Antibody Fv variants against a bacterial ABM domain-containing protein

Target (residues cited without a prefix): MGTITIFARMSVEPENVPQVKPLAEEGCRAVRDQPGTLTYDWHYSDEHGTLVVLETYADSAAHIAHMQAEGHGEMMGSLMALIGSIEFYVLGEPTADHAAMLSAVPGAQFYSELANK

Starting Fv (heavy chain H: and light chain L:, each numbered sequentially): VH: EVQLQESGPSLVKPSQTLSLTCSVTGDSITNDRWSWIRKFPGNKLEYMGYIANRREKYYHPSLKSRISITRDTSKNQHYLQLSSVTTEDTATYYCANQQLEYWGEGTLVTVSA VL: DIVLTQSPATLSVTPGDSVSLSCRASQSVSFFFHWYQQKSHESPRLLIKYIAKLASGIPSRFSGSGSGTDFTLSINSVETEDFGMYFCQQAFIPPYTFGGGTKLEIK

This is the structural model for those sequences.
Amino acid sequence: MGTITIFARMSVEPENVPQVKPLAEEGCRAVRDQPGTLTYDWHYSDEHGTLVVLETYADSAAHIAHMQAEGHGEMMGSLMALIGSIEFYVLGEPTADHAAMLSAVPGAQFYSELANK
Amino acid sequence: EVQLQESGPSLVKPSQTLSLTCSVTGDSITNDRWSWIRKFPGNKLEYMGYIANRREKYYHPSLKSRISITRDTSKNQHYLQLSSVTTEDTATYYCANQQLEYWGEGTLVTVSA
Amino acid sequence: DIVLTQSPATLSVTPGDSVSLSCRASQSVSFFFHWYQQKSHESPRLLIKYIAKLASGIPSRFSGSGSGTDFTLSINSVETEDFGMYFCQQAFIPPYTFGGGTKLEIK
């Protein structure tokens, strides 16, 4: 099984950005202790009012471990309360159990690999 | 506004197959994933499973040998079939979307000889 | 299976009281944790999703908090329409499970 890539795009009202930033920083600090979290990049656009998070995991187990890490649920619960809409794309071949977890995210879409270099 | 309504028999005999229909109005069923939940006497809720608008589906492990969830996009309906029922399957059955934001009114199904 | 334990089983209060309902998970459910209300003869109603996100149309007197395994639903100044059953739910690790419920009743 190959890597799992998550791309999330979330609307964030400008007044909520100051509350989102410390959550993003907490998340980025936490992944330093997660060898299976290969990338974890947060970007915000003032122009578009959107937060984009790009994540890459070694496999399904790595992403599940990331989601179960101490403090992750609280950080994400706080984040979910601060966003409006979410687009959530899962790229790769998640295991059946992992895909079931991710299907709980509103509008989650799954894409299988077509090609790579 | 999305609305869901269950329909089907209210009484089923042991060993028969329970079949329920969920009719969805106000949105296309291709735009969401669709769930069945049941509530037993004594207020115990059980998430039975879902069907996605692809060939993805999930069934509760204790039901996996007896349950089937299907859909018909032309009728905008999804369906529950539970085979080999016993009196322990007596419950109020609800359909809902995956996020459990929209619920049907529920239908009581009694399994009795 | 993840077991969700709700406490107390019954909570008797006077309208105007503020209350908290507890739900404990047997293992981490990350943020895939939700609260539902069910009044007599009605279908369940989503109150809060993802620990703290208030569902559409839910009054602001409802709030949620918690982390990983320990979750709280709070009702500030209970109104007469709030009496009924409250259920917690996890949608993290299949099979998805509900708590046994807390009955909020008039004292």
């Amino acid at each position: 099984m190959g890597t799992i890539t998550i791309f999330a795009r979330m609307s964030v009202e400008p007044e909520n950005v100051p509350q989102v930033k410390p959550l993003a920083e907490e998340g980025c600090r936490a992944v330093r202790d997660q060898p299976g979290t290969l990338t974890y990049d947060w970007h915000y656009s003032d122009e578009h009012g959107t937060l984009v998070v790009l994540e890459t995991y070694a496999d399904s187990a790595a992403h599940i471990a990331h989601m179960q890490a101490e403090g992750h649920g609280e950080m994400m619960g706080s984040l979910m309360a601060l966003i409006g809409s979410i687009e959530f794309y899962v790229l790769g071949e998640p295991t059946a159990d992992h895909a079931a977890m991710l299907s709980a995210v509103p509008g989650a879409q799954f894409y299988s690999e077509l090609a790579n270099k | 506004e999305v609305q869901l309504q269950e329909s089907g028999p209210s009484l089923v005999k042991p060993s028969q197959t329970l079949s329920l229909t969920c009719s969805v109005t106000g949105d296309s069923i291709t735009n969401d994933r669709w769930s069945w939940i049941r509530k037993f006497p004594g207020n115990k809720l059980e998430y039975m499973g879902y069907i996605a608008n692809r060939r993805e589906k999930y069934y509760h492990p204790s039901l996996k040998s007896r349950i089937s969830i299907t859909r018909d996009t032309s009728k905008n309906q999804h369906y529950l079939q539970l085979s080999s029922v016993t009196t322990e399957d007596t419950a109020t059955y609800y359909c809902a979307n995956q996020q459990l934001e929209y619920w049907g009114e529920g239908t009581l199904v009694t399994v009795s000889a | 299976d993840i077991v969700l334990t709700q406490s107390p089983a019954t909570l008797s209060v006077t309208p105007g009281d503020s209350v908290s309902l507890s739900c404990r998970a047997s293992q981490s459910v990350s943020f895939f944790f939700h609260w539902y209300q069910q009044k007599s003869h009605e279908s369940p109603r989503l109150l809060i999703k993802y620990i703290a996100k208030l569902a559409s149309g839910i009054p602001s007197r409802f709030s949620g908090s918690g982390s990983g395994t320990d979750f709280t639903l709070s009702i500030n100044s209970v109104e007469t329409e709030d009496f009924g059953m409250y259920f917690c739910q996890q949608a993290f690790i299949p099979p998805y499970t509900f708590g046994g419920g807390t009955k909020l009743e008039i004292k």

All structures and binding effects described here are predicted by computation, not measured at the bench.

Variant 1. With H:Gln98His, computed binding goes up. This CDR-H3 glutamine only grazes the target's helical Ser103, whereas histidine rests against it and forms a hydrogen bond. L:Tyr96 also gains a hydrogen bond to Ser103. A flat ring with polar nitrogens plausibly fits this small hydroxyl-bearing residue more closely than a flexible amide does. The variant becomes the reference.

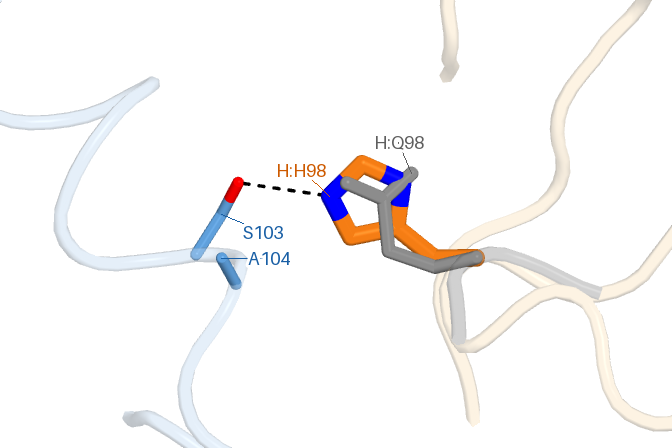
H:Gln98His beside Ser103 and Ala104, with the old side chain gray, the new one orange and target residues blue. Dashes in these pictures mark polar contacts in a single prediction; the discussion ignores those that don't recur across predictions.

Variant 2. H:Gln99Leu leaves predicted affinity about the same. In CDR-H3, glutamine hydrogen-bonds to the Ala104 backbone and lies against Pro106. Leucine cannot make that bond but touches both residues, so nonpolar contact may compensate. H:Glu56 loses touch with Phe110. The reference stays.

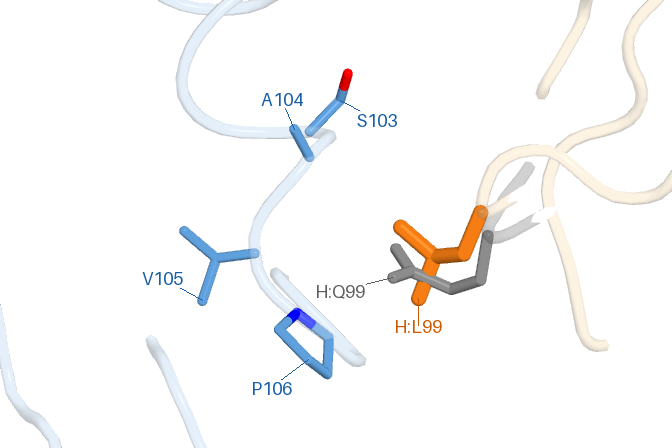
H:Gln99Leu near target residues Ser103 to Pro106.

Variant 3. Together, H:Tyr50Leu and H:Gln99Tyr give a predicted loss. The CDR-H2 tyrosine leans on Ser103, while leucine finds no lasting contact. H:Tyr99 keeps Pro106 but drops the bond to Ala104. The hydrogen bonds from H:Arg33 to the Ala108 backbone and from H:His98 to Ser103 also disappear. New light-chain contacts apparently cannot offset the looser heavy-chain hold, and neither swap is kept.

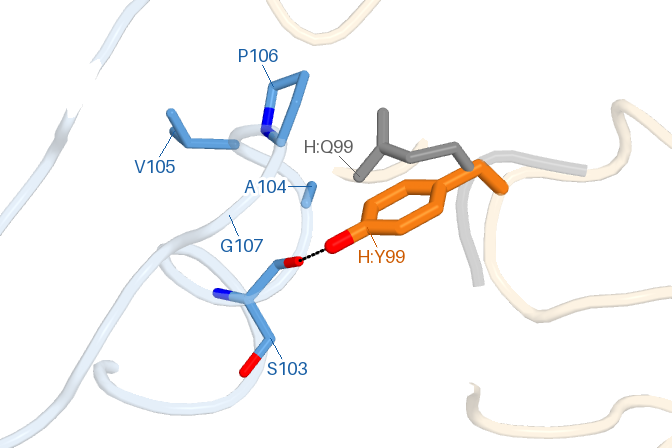
H:Gln99Tyr beside the stretch from Ser103 to Gly107.

Variant 4. Computed binding goes down sharply with L:Ile51Thr and L:Phe92Leu. Position L:51 in CDR-L2 only brushes the target with either side chain. In CDR-L3, phenylalanine covers the helical Met67 and Gln68, while leucine keeps Met67 and trades Gln68 for Met101. L:Lys53 also loses its bond to the Met80 backbone. The broad ring may suit this surface better, though the threonine could share the blame. Both swaps are dropped.

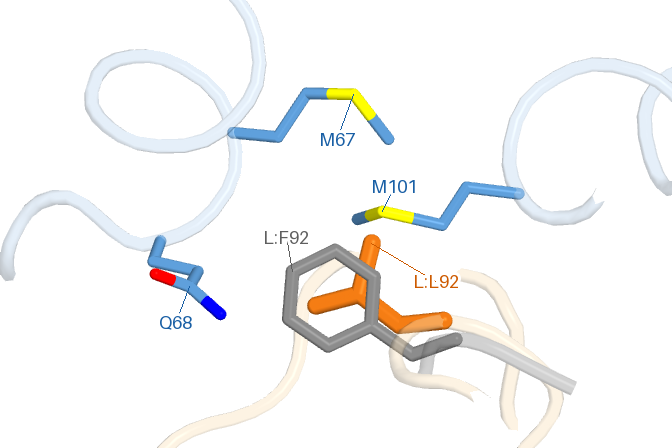
L:Phe92Leu among Met67, Gln68 and Met101.

Variant 5. Pairing H:Gln99Tyr with L:Tyr50Ile is expected to reduce affinity greatly. H:Tyr99 now hydrogen-bonds to the backbone at Ser103, Val105 and Gly107. However, the CDR-L2 tyrosine that spans Met80 and Pro106 and bonds to the Ala104 backbone gives way to an isoleucine that scarcely reaches Met80. L:Ser30 also loses its bond to the Met67 backbone. The added heavy-chain bonds do not rescue the pair, and the reference holds.

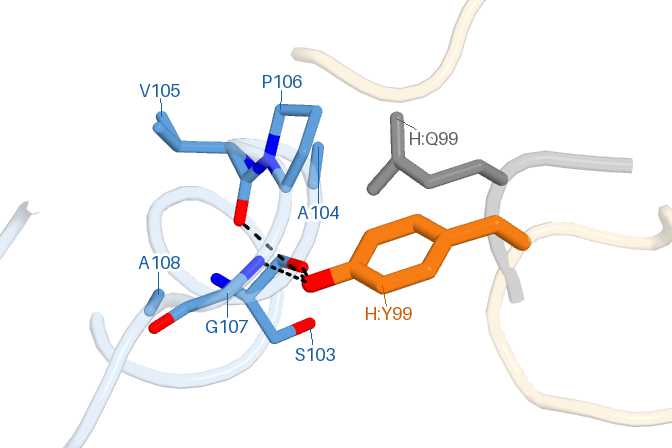
H:Gln99Tyr along the segment from Ser103 to Ala108.

Variant 6. Computed binding is essentially unchanged by H:His98Phe with L:Pro94Ala. Phenylalanine still rests on Ser103, without a hydrogen bond, hinting that the ring's fit matters more than its polarity. In CDR-L3, alanine gives up the proline's contacts with Ala100 and Met101. New bonds from H:Arg33 to the Ser103 backbone and from the L:Ser28 backbone to Gln68 may balance the losses. Neither swap carries forward.

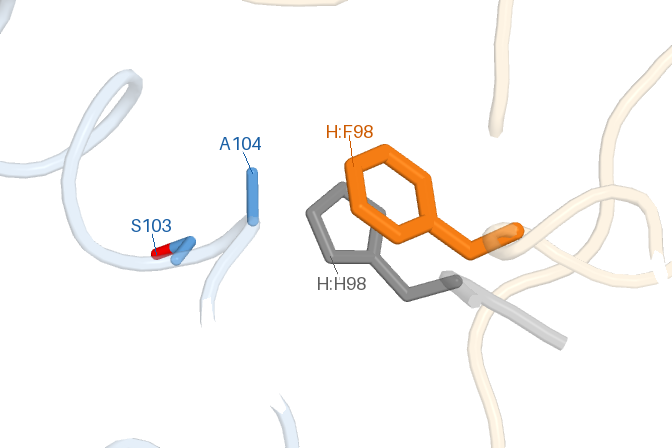
H:His98Phe next to Ser103 and Ala104.

Variant 7. H:Arg33Asp plus L:Tyr50Leu brings no clear predicted change. The CDR-H1 arginine lies on Ser103 and bonds to the Ala108 backbone, while the short aspartate does neither. Leucine at L:50 keeps Met80 and touches Val105, but loses Pro106 and the Ala104 bond. H:Gln99 moves its backbone bond from Ala104 to Ser103. Leucine may preserve a useful nonpolar bridge, yet the contacts do not fully explain why so much loss is tolerated. The reference is unchanged.

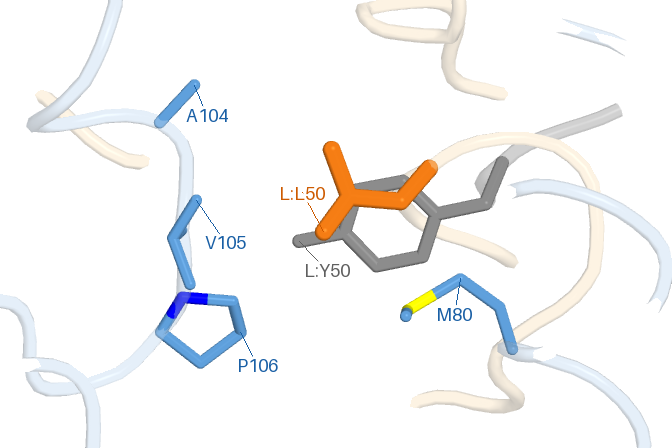
L:Tyr50Leu with Met80, Ala104, Val105 and Pro106.

Variant 8. Predicted affinity is lower for H:Arg33Asn alone. Asparagine retains neither the Ser103 contact nor the Ala108 bond. H:Glu56 leaves Phe110, and L:Tyr96 stops bonding to Ser103. Arginine's long reach to the backbone probably helps here, although variant 7 suggests that its absence can be offset in another setting. Arginine stays.

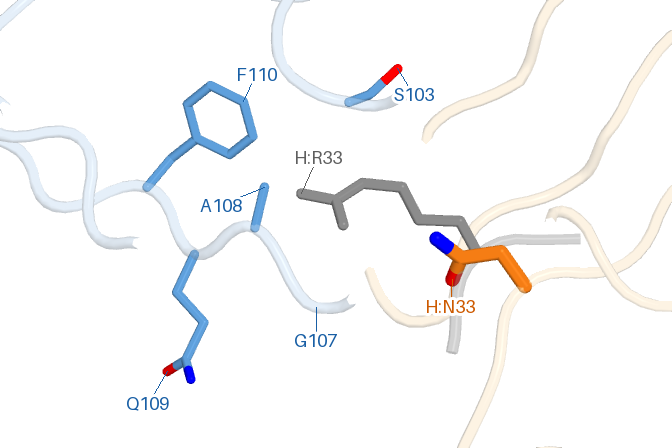
H:Arg33Asn near Ser103 and the segment from Gly107 to Phe110.

Variant 9. After H:Arg54Lys, computed binding holds about level. Neither side chain at this CDR-H2 position engages the target steadily, so exchanging one positive charge for another has little to act on. The swap is not adopted.

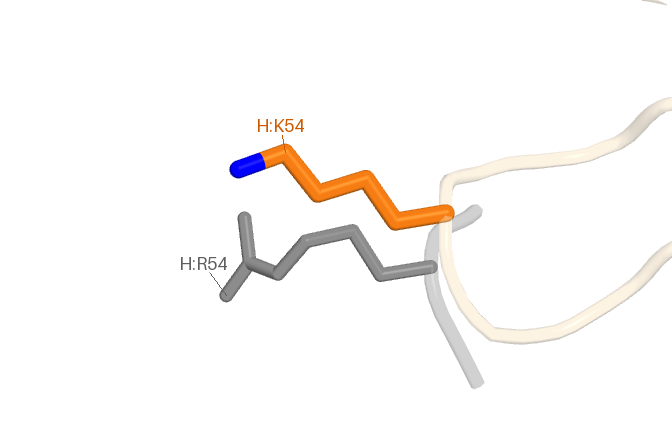
H:Arg54Lys, with no target residue close enough to be drawn.

Variant 10. A large predicted loss follows H:Tyr50Pro with L:Tyr50Gly. The swaps remove one ring from Ser103 and another from between Met80 and Pro106. The variant has no reliably modelled binding position, so its contacts cannot be read. Proline restricts the backbone and glycine loosens it, which could disturb the loops as well. Both tyrosines remain.

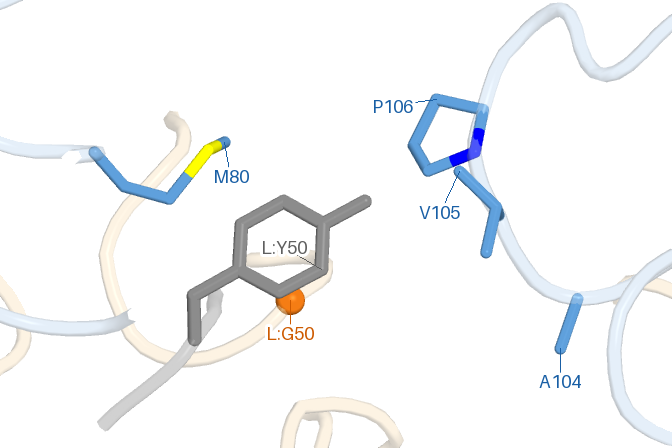
L:Tyr50Gly with Met80, Ala104, Val105 and Pro106.

Variant 11. With L:Ser30Arg and L:Ile93Tyr, predicted affinity is much lower. In CDR-L1, arginine keeps the serine's bond to the Met67 backbone, adds one to the Gln68 backbone, and touches Gln68 and Gly73. In CDR-L3, tyrosine meets Met101 as isoleucine does. Elsewhere, L:Phe32 loses Val105 and L:Lys53 loses its bond to the Ile83 backbone. The added bulk may unsettle the light chain's fit, though the contacts hardly account for so large a drop. The pair is discarded.

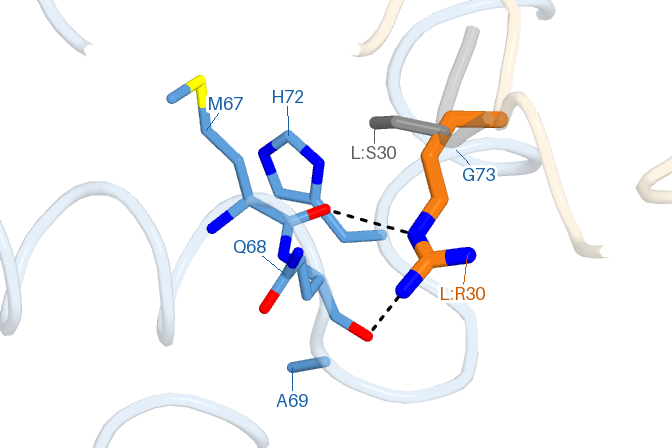
L:Ser30Arg beside Met67, Gln68, His72 and Gly73.

Variant 12. H:Tyr58Lys combined with L:Tyr50Gln makes computed binding go down. In CDR-H2, lysine exchanges the tyrosine's contact with Ala100 for a salt bridge to Asp97. Glutamine at L:50 touches Val105 and bonds to the Pro106 backbone, but abandons Met80 and Ala104. The binder shifts on the target, losing its hold on Ala108 and Phe110. A polar side chain may be a poor match for the hydrophobic Met80 patch. The reference stands.

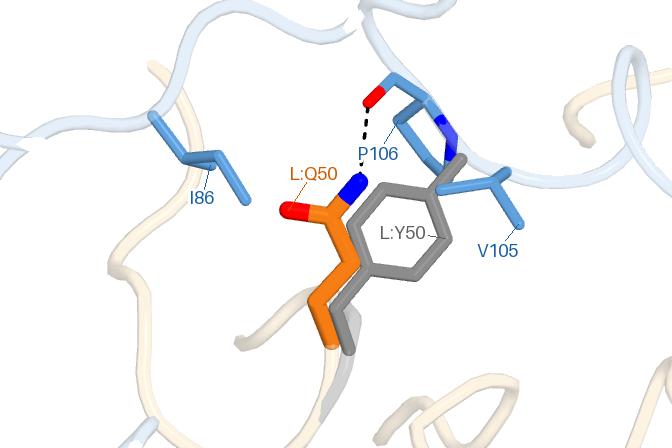
L:Tyr50Gln near Ile86, Val105 and Pro106, with the old binder laid onto the new pose.

Variant 13. The swaps H:Arg33His and H:His98Gln are expected to reduce affinity. Histidine at H:33 holds neither Ser103 nor Ala108. The restored glutamine at H:98 bonds to the Ser103 backbone but lacks the ring's close contact. The result agrees with variants 1 and 8, and either swap could contribute. Neither is retained.

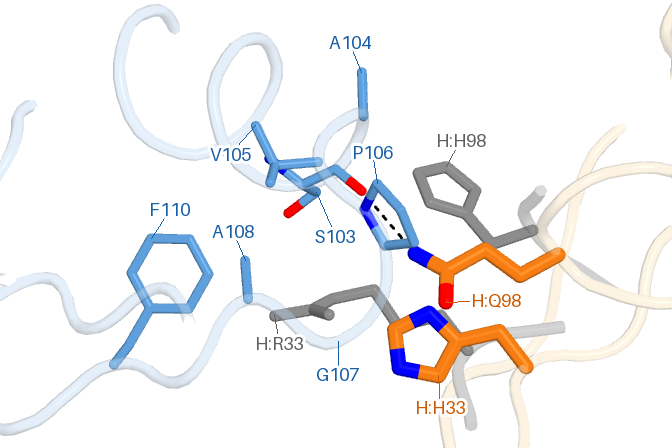
H:His98Gln and H:Arg33His near Ser103 to Ala108 and Phe110.

Variant 14. For H:His98Tyr with L:Phe92Tyr, the predicted loss is large. H:Tyr98 touches Ser103 and Ala104 without the histidine's hydrogen bond, while H:Arg33 lets go of Ser103 and Ala108. L:Tyr92 keeps Met67 and Gln68 and adds Met101. Since phenylalanine appears in the reference at L:92 and is tolerated at H:98 in variant 6, an extra hydroxyl may be hard to accommodate at one or both sites. The reference is kept.

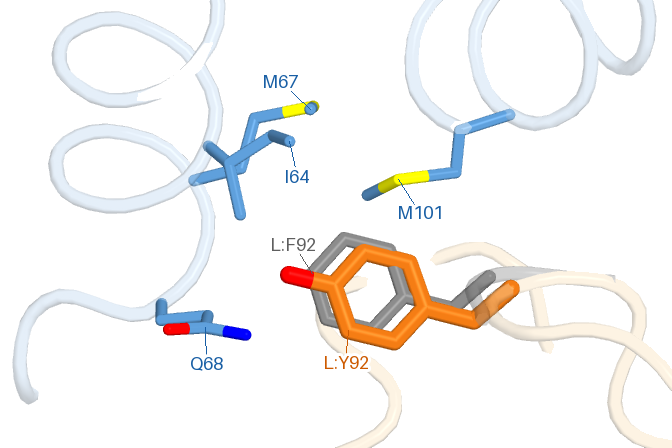
L:Phe92Tyr with Ile64, Met67, Gln68 and Met101.

Variant 15. With L:Ala52Lys and L:Ala91Ser, predicted affinity is higher. The CDR-L2 alanine has no lasting contact, but lysine extends along the helix at Gly77, Ser78 and Ala81 and hydrogen-bonds to Ser78. Its hydrocarbon stem suits these small residues, and its amino group suits the hydroxyl. In CDR-L3, L:91 only skims Met101 and Ala104 before and after. Lysine is the likelier contributor, though it is not tested alone. Both swaps enter the reference.

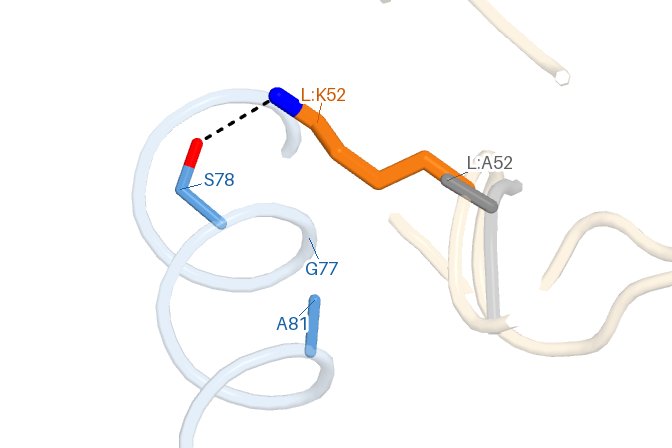
L:Ala52Lys alongside Gly77, Ser78 and Ala81.

Variant 16. L:Val29Ala together with L:Tyr96Ala yields a predicted gain. Position L:29 in CDR-L1 has no steady target contact in either form. Alanine at L:96 in CDR-L3 gives up the tyrosine's hydrogen bonds to Ser103 and the Ala100 backbone, while L:Pro94 picks up contact with Met101. Smaller side chains may let the loops settle, but the contacts leave the gain largely unexplained. This variant becomes the reference.

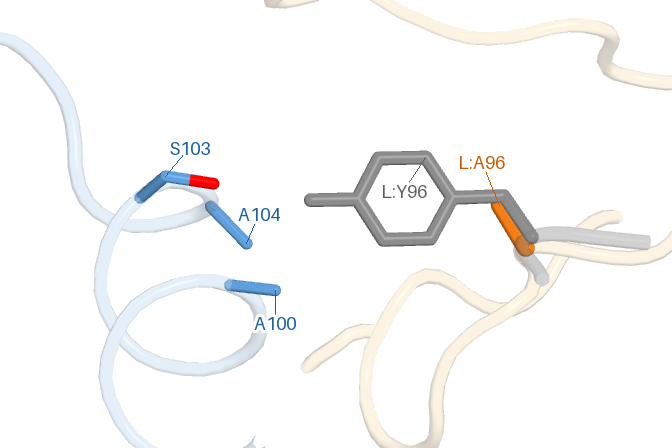
L:Tyr96Ala near Ala100, Ser103 and Ala104.

The best design overall carries H:Gln98His, L:Val29Ala, L:Ala52Lys, L:Ala91Ser and L:Tyr96Ala. Its interface is confidently modelled, and its predicted affinity is much higher than that of the starting Fv.

Final sequence: VH: EVQLQESGPSLVKPSQTLSLTCSVTGDSITNDRWSWIRKFPGNKLEYMGYIANRREKYYHPSLKSRISITRDTSKNQHYLQLSSVTTEDTATYYCANHQLEYWGEGTLVTVSA VL: DIVLTQSPATLSVTPGDSVSLSCRASQSASFFFHWYQQKSHESPRLLIKYIKKLASGIPSRFSGSGSGTDFTLSINSVETEDFGMYFCQQSFIPPATFGGGTKLEIK

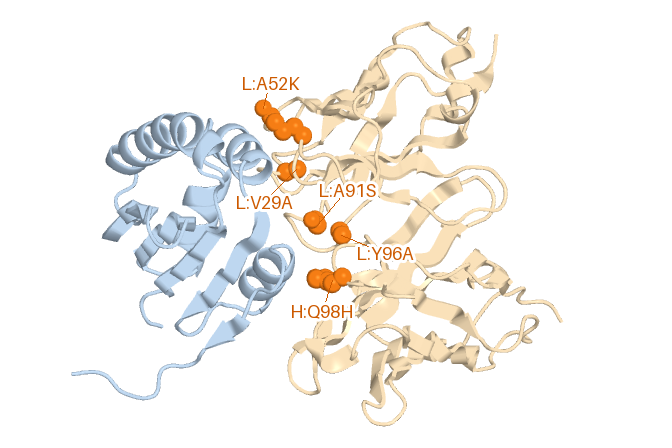
The final complex, with the target pale blue, the binder pale orange and side chains that differ from the start as orange spheres.

Against this target, the predictions favor a binder that combines nonpolar cover with hydrogen bonds to exposed backbone. Around Ser103 to Ala108, they favor histidine at H:98, the long arginine at H:33, and glutamine or leucine at H:99. Tyrosine at L:50 bridges Met80 and Pro106, with leucine tolerated in one pairing. Phenylalanines at L:31, L:32 and L:92 cover Met76 and Met80, Ala104 and Val105, and Met67 and Gln68, respectively, although the first two are never varied. Lysines at L:52 and L:53 supply reach and hydrogen-bond donors for Ser78 and the backbone of Met80 and Ile83. Alanines at L:29 and L:96 are favored as a pair.

The predictions argue against asparagine at H:33 and, less certainly because these swaps come in pairs, against tyrosine at H:99, replacing H:Tyr50 or L:Phe92, glycine, isoleucine or glutamine at L:50, and added bulk at L:30 and L:93. An extra hydrogen bond or salt bridge does not by itself raise predicted affinity, so each is best judged alongside the contacts it displaces.